Scientist: The target is a bacterial archease: MYRFLEHTADFKIQVIADSLEDLFKESVLALNEFLNPTLGGKTKEEEITLTSENLELLYIDFLSQILTKVYIEKMIFEAVDIKLDLEKNFLTAKLKGIEFKKITKDIKAVTYHQIKIENINGKYLGEFIIDV

The starting antibody Fv, numbered sequentially along each chain, is: VH: QVQLQQSDAELVKPGASVKISCKASGYTLTALHAHWVKQKPEQGLEWIGYIDIDDGETKYNEKFKGKATLTADKSSSTAYMQLNSLTSEDSAVYFCKMFMQVYWGQGTTLTVSS VL: DIVMTQSQKFMSTSLGNRVSVTCKASQNVGFRLAWFQQKPGQSPKTLIYSTSHRLSGVPDRFTGSGSGTDFTLTINNVQSEDLAEYFCQQKYSYPLTFGGGTKLEIK

This is the structural model for those sequences.
């Protein structure tokens, strides 16, 4: 008989912003706050592009790609410019990265579970879950 | 709109201790880190430290080790700062910051008077 | 510790003018520089993070620039409500340190 025990803590992250571009930018900041890195080393600038089937998937795909870059490149990132084409569900982001020496907490994944983007009285609410 | 509510102003005698609270209101969001900042009128702003509200991990500015003790209650999303062995140099306004350090509490004025 | 220096403690200007508040770091902080505004008797308000990015709800007359060790907050078309003290803060390494502040007065 096998039992699988829940051992992973999940965090629901909610971000409220005045624009979709700011929602994406500030969501990256939320990931950085959780990681809580010790910084040091080189900086760089780079650009990424993404397309997805809808806005909510684009949001999670963007955050997931940022998280992947964090672990592959050993850098944290901030999105300094985001351009969204909602007709094509297309995103271009300019990133600034800084190398880190270590992180305090790991994020295993940004999940697709219970993703939500809502417009409430001209503000955007984004919600997503990170698996830790 | 998220508001950070800090406990009321304190007037205390030298040598005492005080515990200042900071709680998010208006939403049921889980705060991750609470940061604390000291402001004296003529000395500017000093970062005291942070606490992770979820697991209690702390980091302190060396100047405040032994002076400040940070704790949190995860279930109520409340952060606390205890200041010990108070002197007149501890008289200041103390702010908390939460939610990616974007939101500031209203400040708690501490007056240490003999 | 990284020392953040705002060389001008006081600035005076007239409505509609452009002002620049400067901040220097004692060592390279990359782009991890924030600006905040504190009006008399109020809590500080975050204006800008990552050197140049305005937070939601901040008027676009506030712009930030710089890199490495030299940073500037520019206020275009100064309004009466901009009467405040302005602080920089580095978020590159602990302890997180603040500039000494620049008080803007409007005649």
């Amino acid at each position: 008989m096998y039992r699988f025990l829940e051992h992973t803590a999940d965090f629901k992250i909610q971000v409220i912003a005045d624009s979709l571009e700011d929602l994406f930018k500030e969501s990256v900041l939320a990931l950085n706050e959780f990681l809580n890195p010790t910084l040091g080393g080189k900086t760089k600038e780079e650009e990424i592009t993404l397309t997805s089937e809808n806005l909510e998937l684009l949001y999670i795909d963007f955050l997931s790609q940022i998280l992947t870059k964090v672990y592959i490149e050993k850098m944290i990132f901030e999105a300094v410019d985001i351009k969204l084409d909602l007709e094509k569900n297309f995103l271009t982001a300019k990133l600034k990265g800084i190398e880190f020496k270590k992180i305090t907490k790991d994020i295993k994944a940004v999940t697709y579970h219970q993703i939500k983007i809502e417009n409430i009285n001209g503000k955007y609410l984004g919600e997503f879950i990170i698996d830790v | 709109q998220v508001q950070l509510q800090q406990s009321d102003a304190e007037l205390v005698k030298p040598g005492a201790s005080v515990k200042i609270s900071c709680k998010a209101s208006g939403y049921t969001l889980t705060a991750l880190h609470a940061h604390w900042v000291k402001q004296k009128p003529e000395q500017g702003l000093e970062w005291i430290g942070y606490i992770d509200i979820d697991d209690g991990e702390t980091k302190y500015n060396e100047k405040f080790k032994g002076k400040a003790t940070l704790t949190a209650d995860k279930s109520s999303s409340t952060a606390y700062m205890q200041l010990n062995s108070l002197t007149s140099e501890d008289s200041a306004v103390y702010f908390c910051k939460m939610f990616m350090q974007v939101y500031w509490g209203q400040g708690t004025t501490l007056t240490v008077s003999s | 510790d990284i020392v953040m220096t705002q060389s001008q403690k006081f600035m005076s200007t007239s409505l509609g003018n452009r002002v620049s508040v400067t901040c220097k770091a004692s060592q390279n902080v990359g782009f991890r520089l924030a600006w905040f505004q504190q009006k008399p008797g109020q809590s500080p308000k975050t204006l800008i993070y990552s050197t140049s990015h305005r937070l939601s709800g901040v008027p676009d007359r506030f712009t930030g620039s710089g890199s490495g060790t030299d940073f500037t907050l520019t206020i275009n078309n100064v309004q009466s409500e901009d009467l405040a003290e302005y602080f920089c803060q580095q978020k590159y390494s602990y302890p997180l340190t603040f500039g000494g502040g620049t008080k803007l007065e409007i005649k």

All structures and binding effects here are computed, not measured.

Is the variant with heavy-chain D55N+F99A and light-chain R32L predicted to bind more strongly?

Colleague: No, it appears comparable, so the start remains the working design. Heavy-chain Asn55 gives up a salt bridge to target Lys105, while position 99 stays marginal. Light-chain Leu32 keeps contact with target Leu39 but loses Ile98 and arginine's salt bridge to Glu78. Neither bridge looks essential.

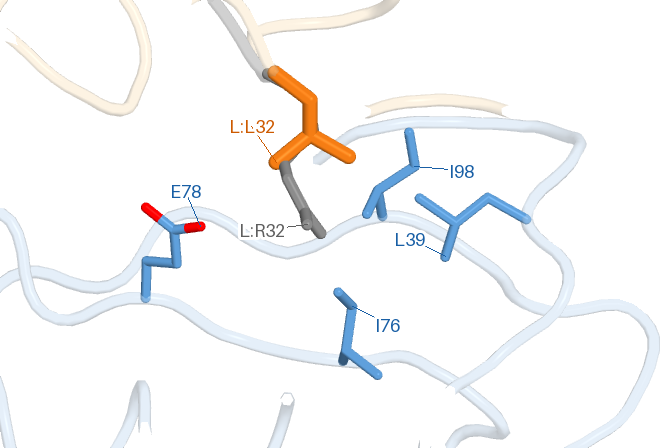
Light-chain R32L near target Leu39, Glu78 and Ile98, with the old side chain gray, the new one orange and target residues blue. The close-ups each come from a single predicted structure, whose polar contacts are dashed; some don't hold up in repeat predictions, and the text doesn't count them.

Scientist: After light-chain Y49Q+S50H, is predicted binding more or less avid?

Colleague: Less avid, it seems. In CDR-L2, His50 preserves the hydrogen bond to target Glu78 and reaches Leu29. However, framework Gln49 only grazes that leucine, where tyrosine rested against it. Losing the ring's nonpolar cover may be the cost.

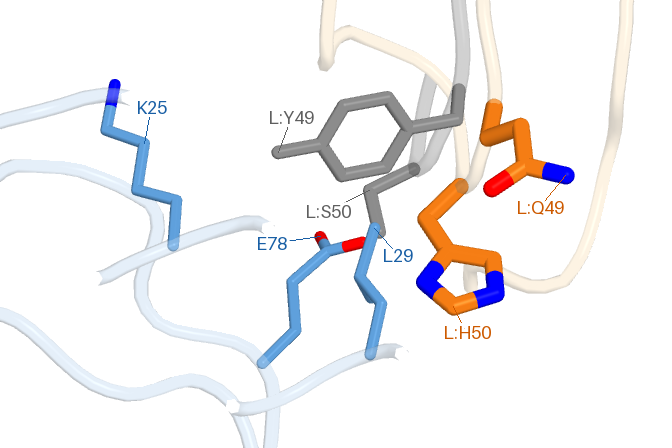
Light-chain Y49Q+S50H near target Leu29 and Glu78.

Scientist: True or false: heavy-chain F99N with light-chain F31W+R32V weakens predicted binding.

Colleague: False, the model makes it stronger, and this becomes the working design. In CDR-L1, Trp31 covers target Glu78, Lys96, Gly97 and Ile98 as phenylalanine did, adding Thr43 and a hydrogen bond to the Gly97 backbone. Val32 retains only Leu39, and heavy-chain Asn99 remains peripheral. The larger ring plausibly helps, though the replacements aren't separated.

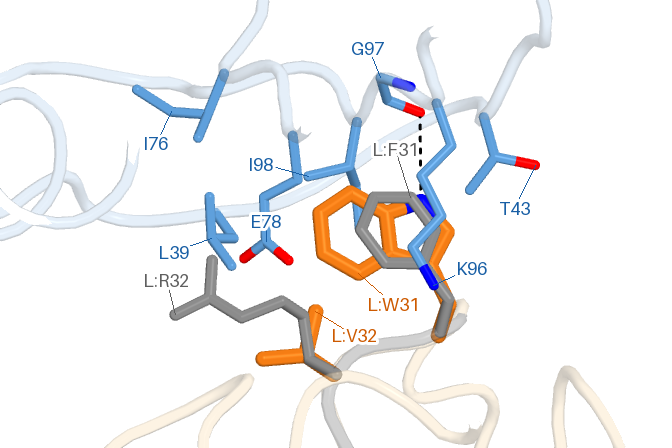
Light-chain F31W+R32V near target Leu39, Glu78, Gly97 and Ile98.

Scientist: What's light-chain G30A+H53N likely to do to binding?

Colleague: Likely enhance it, and both carry forward. Ala30 stays at the fringe. Asn53 keeps histidine's hydrogen bond to the target's Ala79 backbone but leaves Val80. Elsewhere, heavy-chain Asp54 gains a salt bridge to target Lys105, while light-chain Trp31 loses its added contacts. These mixed shifts don't clearly explain the gain.

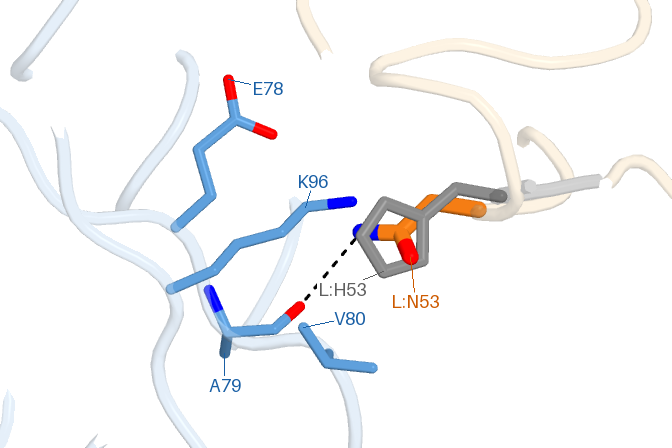
Light-chain H53N near target Ala79 and Val80.

Scientist: Rate heavy-chain L29V with light-chain S56Y as a modification to binding.

Colleague: Harmful, most likely. Heavy-chain Val29 picks up target Gln14. But light-chain Ser56 nestled against target Ala17 and Asp22, with hydrogen bonds involving Asp18 and Glu26, and tyrosine merely leans on Asp18. The ring may be too bulky there.

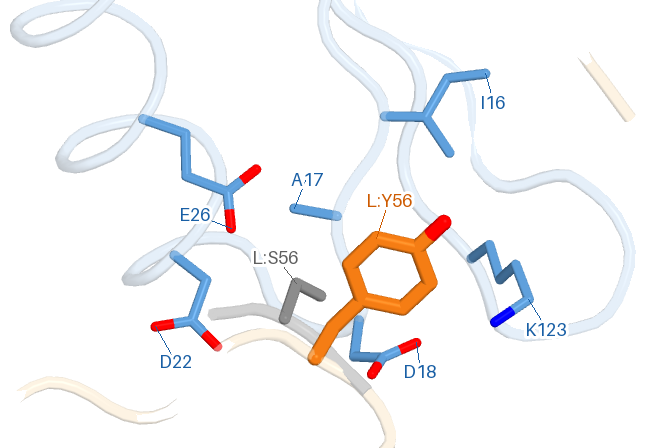
Light-chain S56Y near target Ala17, Asp18, Asp22 and Glu26.

Scientist: Is heavy-chain D54E with light-chain V32G predicted to bind more strongly?

Colleague: No, it appears weaker. In CDR-H2, the longer Glu54 still meets target Phe11 but loses the Lys105 salt bridge. Light-chain Gly32 has no side chain to cover target Leu39. Either loss could matter.

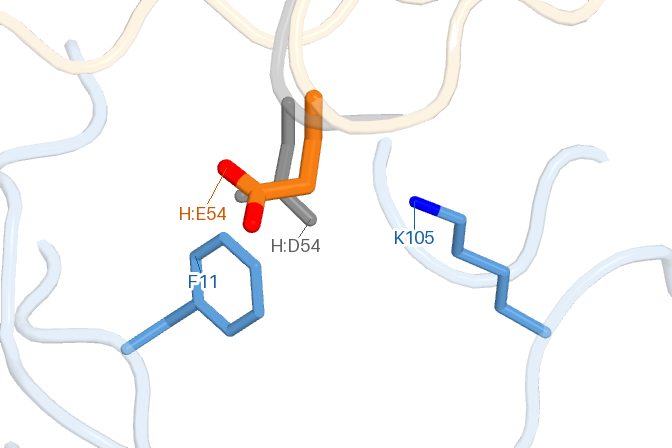
Heavy-chain D54E near target Phe11 and Lys105.

Scientist: After heavy-chain D54N with light-chain Y94N, is modelled binding more or less avid?

Colleague: Apparently neither, so the working design stands. Heavy-chain Asn54 also keeps target Phe11 without the salt bridge, and light-chain Asn94 drops tyrosine's hydrogen bond to target Asn36. Both links seem dispensable, which casts suspicion on V32G in the previous design.

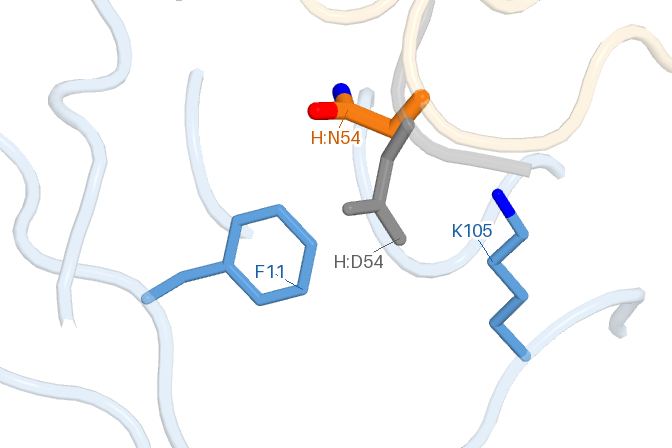
Heavy-chain D54N near target Phe11 and Lys105.

Scientist: True or false: heavy-chain E57Y with light-chain K91Y weakens predicted binding.

Colleague: False; it hardly shifts, and neither is kept. The old side chains only brushed target Thr104 and Leu39, respectively, and neither tyrosine finds a lasting partner. Light-chain Tyr94 loses its bond to target Asn36, again without apparent cost.

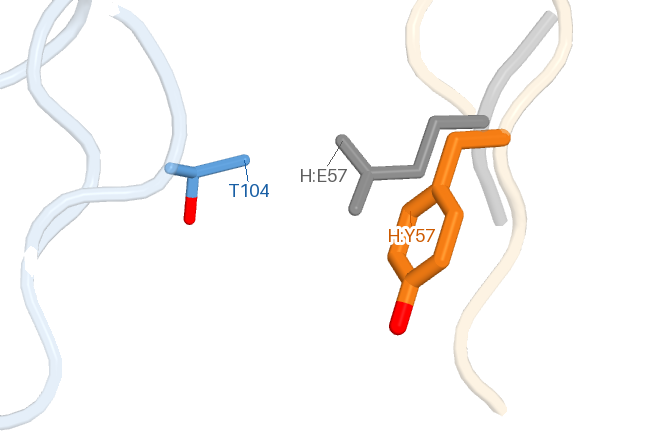
Heavy-chain E57Y near target Thr104.

Scientist: What's light-chain V32P+N53D+Y92G likely to do?

Colleague: Likely diminish binding sharply. Pro32 pulls back from target Leu39, and Gly92 removes the CDR-L3 ring lying over Leu39 and Ile98. Asp53 trades the Ala79 backbone bond for a salt bridge to target Lys25, but sits near the like-charged Glu78. Uncovered nonpolar surface and repulsion may both contribute.

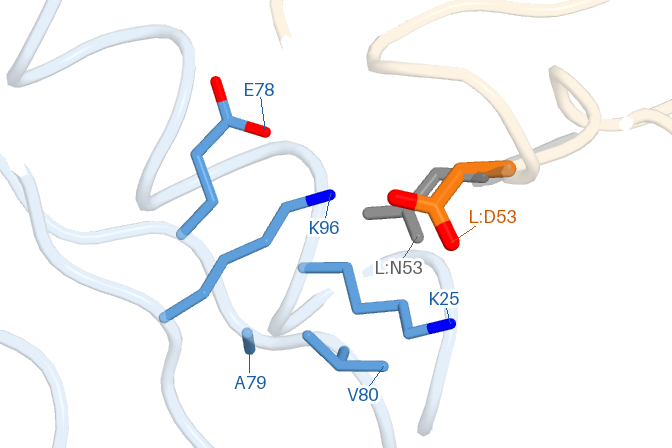
Light-chain N53D near target Lys25, Glu78 and Ala79.

Scientist: Rate light-chain S52Y+S56R.

Colleague: Harmful to binding, most likely. Position 52 only skims target Lys96 either way. Arg56 forms a salt bridge with target Asp18 but approaches the positive Lys123 and loses serine's hydrogen bonds. Neighbouring light-chain Gly57 loses its backbone bond to Asp18 too. The new bridge seems poor compensation.

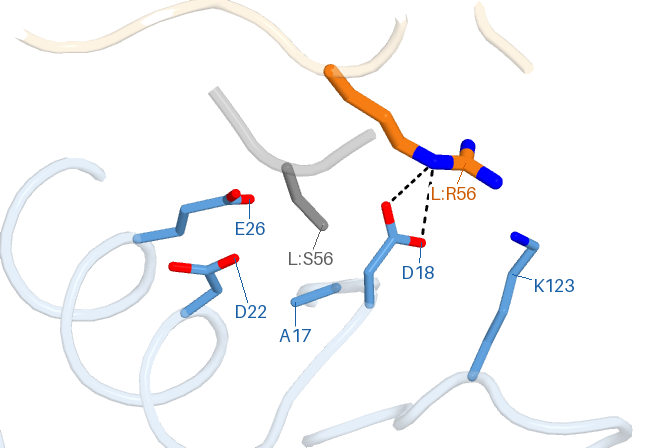
Light-chain S56R near target Asp18 and Lys123.

Scientist: Is heavy-chain N99R with light-chain T51A predicted to bind more strongly?

Colleague: No, it appears comparable, and isn't adopted. In CDR-H3, Arg99 exchanges a glancing contact with target Glu33 for a hydrogen bond to the Gln14 backbone. Light-chain Ala51 loses a faint touch on target Lys96. Both positions seem tolerant here.

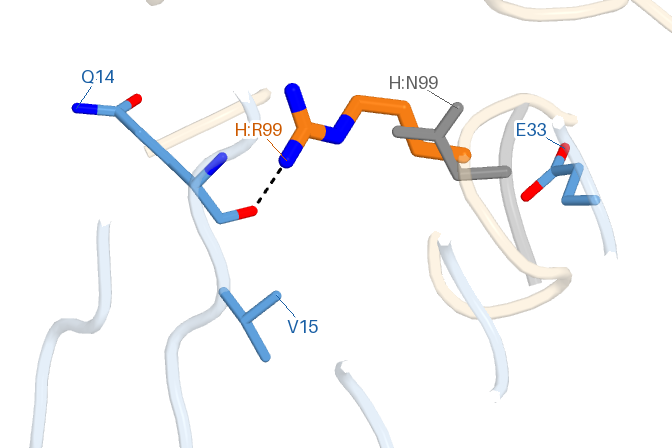
Heavy-chain N99R near target Gln14 and Glu33.

Scientist: After heavy-chain Q101W with light-chain A30Y+Y49K, is predicted binding more or less avid?

Colleague: Less avid, it seems, despite new contacts. Light-chain Tyr30 reaches target Thr43, Ile98 and the Gly41 backbone, and Lys49 pairs with target Glu26 while still touching Leu29. Heavy-chain Trp101 finds no steady partner. However, light-chain Ser50 and Asn53 lose their bonds to the target's Lys96 and Ala79, so CDR-L2 may be seated less well.

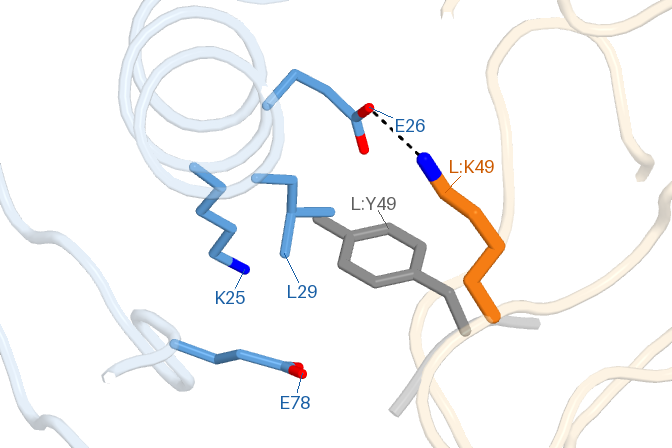
Light-chain Y49K near target Glu26 and Leu29.

Scientist: True or false: heavy-chain M100Y+Q101F weakens predicted binding.

Colleague: False, it comes out stronger and becomes the working design. Tyr100 keeps methionine's backbone hydrogen bond to target Glu33 and lies against that residue instead of Leu29. Phe101 makes no stable contact, where glutamine made only faint ones. Heavy-chain Leu32 also gains target Lys105. The rings may reshape CDR-H3 favorably, but neither can take sole credit.

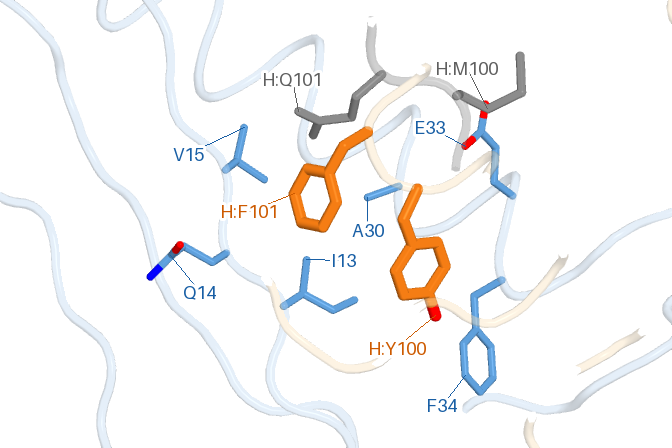
Heavy-chain M100Y+Q101F near target Glu33 and Phe34, with the old binder laid onto the new pose.

Scientist: What's heavy-chain Y27D+Y100D with light-chain L55I likely to do?

Colleague: Likely diminish binding greatly. Heavy-chain Asp100 loses tyrosine's contacts and puts a negative charge beside target Glu33, a plausible source of repulsion. Heavy-chain Asp27 loses a slight touch on target Gln14, and light-chain Ile55 retreats from target Glu26, which leucine sat against.

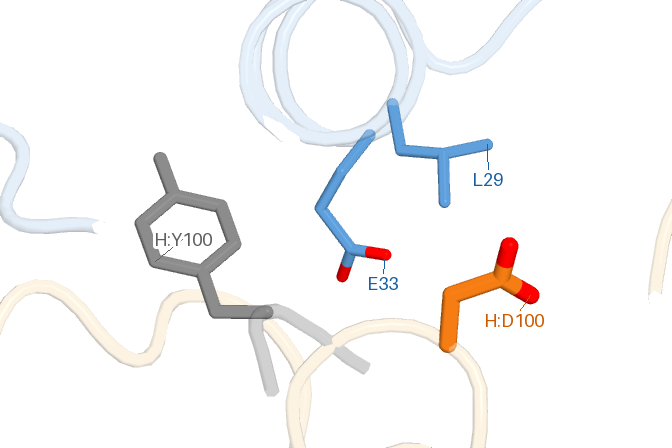
Heavy-chain Y100D near target Leu29 and Glu33, with the old binder laid onto the new pose.

Scientist: Rate heavy-chain L29F+Y100F.

Colleague: Neutral, most likely, so the working design stays. Phe29 loses only marginal contacts with target Ile13 and Gln14. Phe100 settles against target Ala30 and gives up the Glu33 backbone bond. An uncharged ring may matter more here than that bond or tyrosine's hydroxyl.

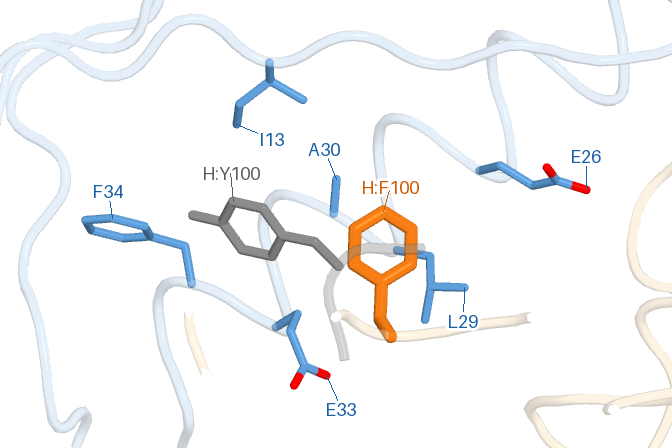
Heavy-chain Y100F near target Ala30 and Glu33.

Scientist: Is heavy-chain N99R with light-chain S56K predicted to bind more strongly?

Colleague: No, it appears far weaker. Heavy-chain Arg99 loosens the contact asparagine now makes with target Glu33. Light-chain Lys56 touches only target Asp18, losing serine's hydrogen bonds. N99R was tolerated earlier, albeit with a different CDR-H3, so Lys56 is the likelier cause.

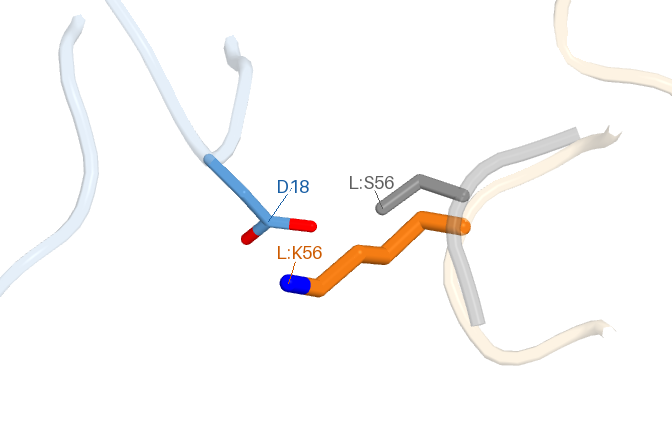
Light-chain S56K near target Asp18, with the old binder laid onto the new pose.

Scientist: After heavy-chain L32I+D54G with light-chain S50E, is predicted binding more or less avid?

Colleague: Much less avid, it seems. Heavy-chain Ile32 keeps target Phe34 but loses Lys105, and Gly54 abandons both Phe11 and Lys105. Light-chain Glu50 loses serine's backbone bond to target Lys96 and brings its charge against Glu78. Lost packing and repulsion probably combine.

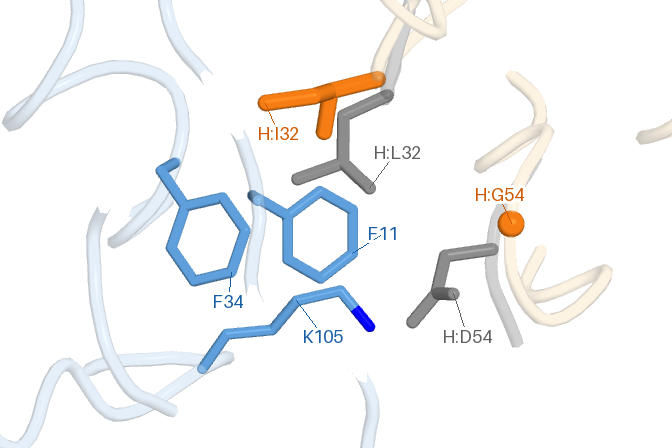
Heavy-chain L32I+D54G near target Phe11, Phe34 and Lys105.

Scientist: Which design is best overall, and what does this target want?

Colleague: The best carries heavy-chain F99N+M100Y+Q101F and light-chain G30A+F31W+R32V+H53N. It is predicted to bind far better than the start, with a confidently modelled interface: VH: QVQLQQSDAELVKPGASVKISCKASGYTLTALHAHWVKQKPEQGLEWIGYIDIDDGETKYNEKFKGKATLTADKSSSTAYMQLNSLTSEDSAVYFCKMNYFVYWGQGTTLTVSS VL: DIVMTQSQKFMSTSLGNRVSVTCKASQNVAWVLAWFQQKPGQSPKTLIYSTSNRLSGVPDRFTGSGSGTDFTLTINNVQSEDLAEYFCQQKYSYPLTFGGGTKLEIK

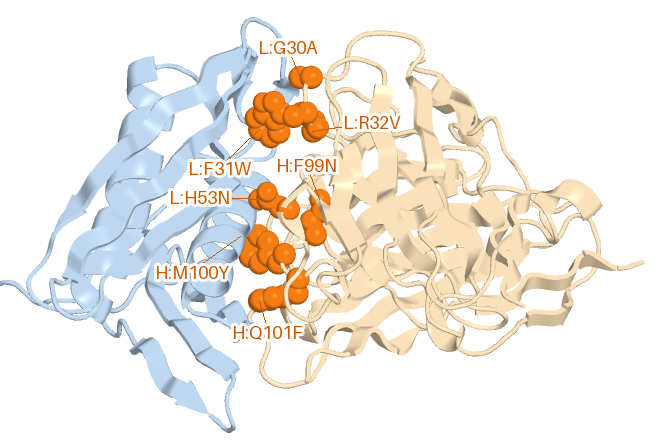
The final complex, with the target pale blue, the binder pale orange and side chains that differ from the start as orange spheres.

Colleague: The predictions favor light-chain Trp31, Val32 and Tyr92 as nonpolar cover for the target surface around Leu39 and Ile98, and Tyr49 against target Leu29. They favor small, neutral polar residues at light-chain 50, 53 and 56, where hydrogen bonds involving backbone atoms hold CDR-L2 to the target.

On the heavy chain, they favor an aromatic residue at 100 by target Glu33, accompanied by Phe101, and Leu32 against target Phe34. Heavy-chain Asp52, Asp54 and Asp55 pair with target Lys105, although asparagine was tolerated at 54 or 55.

They disfavor acids near target Glu33 or Glu78, bulky residues at light-chain 56, and glycine where a side chain covers nonpolar surface. Since every design changes several residues together, these single-position preferences remain inferences.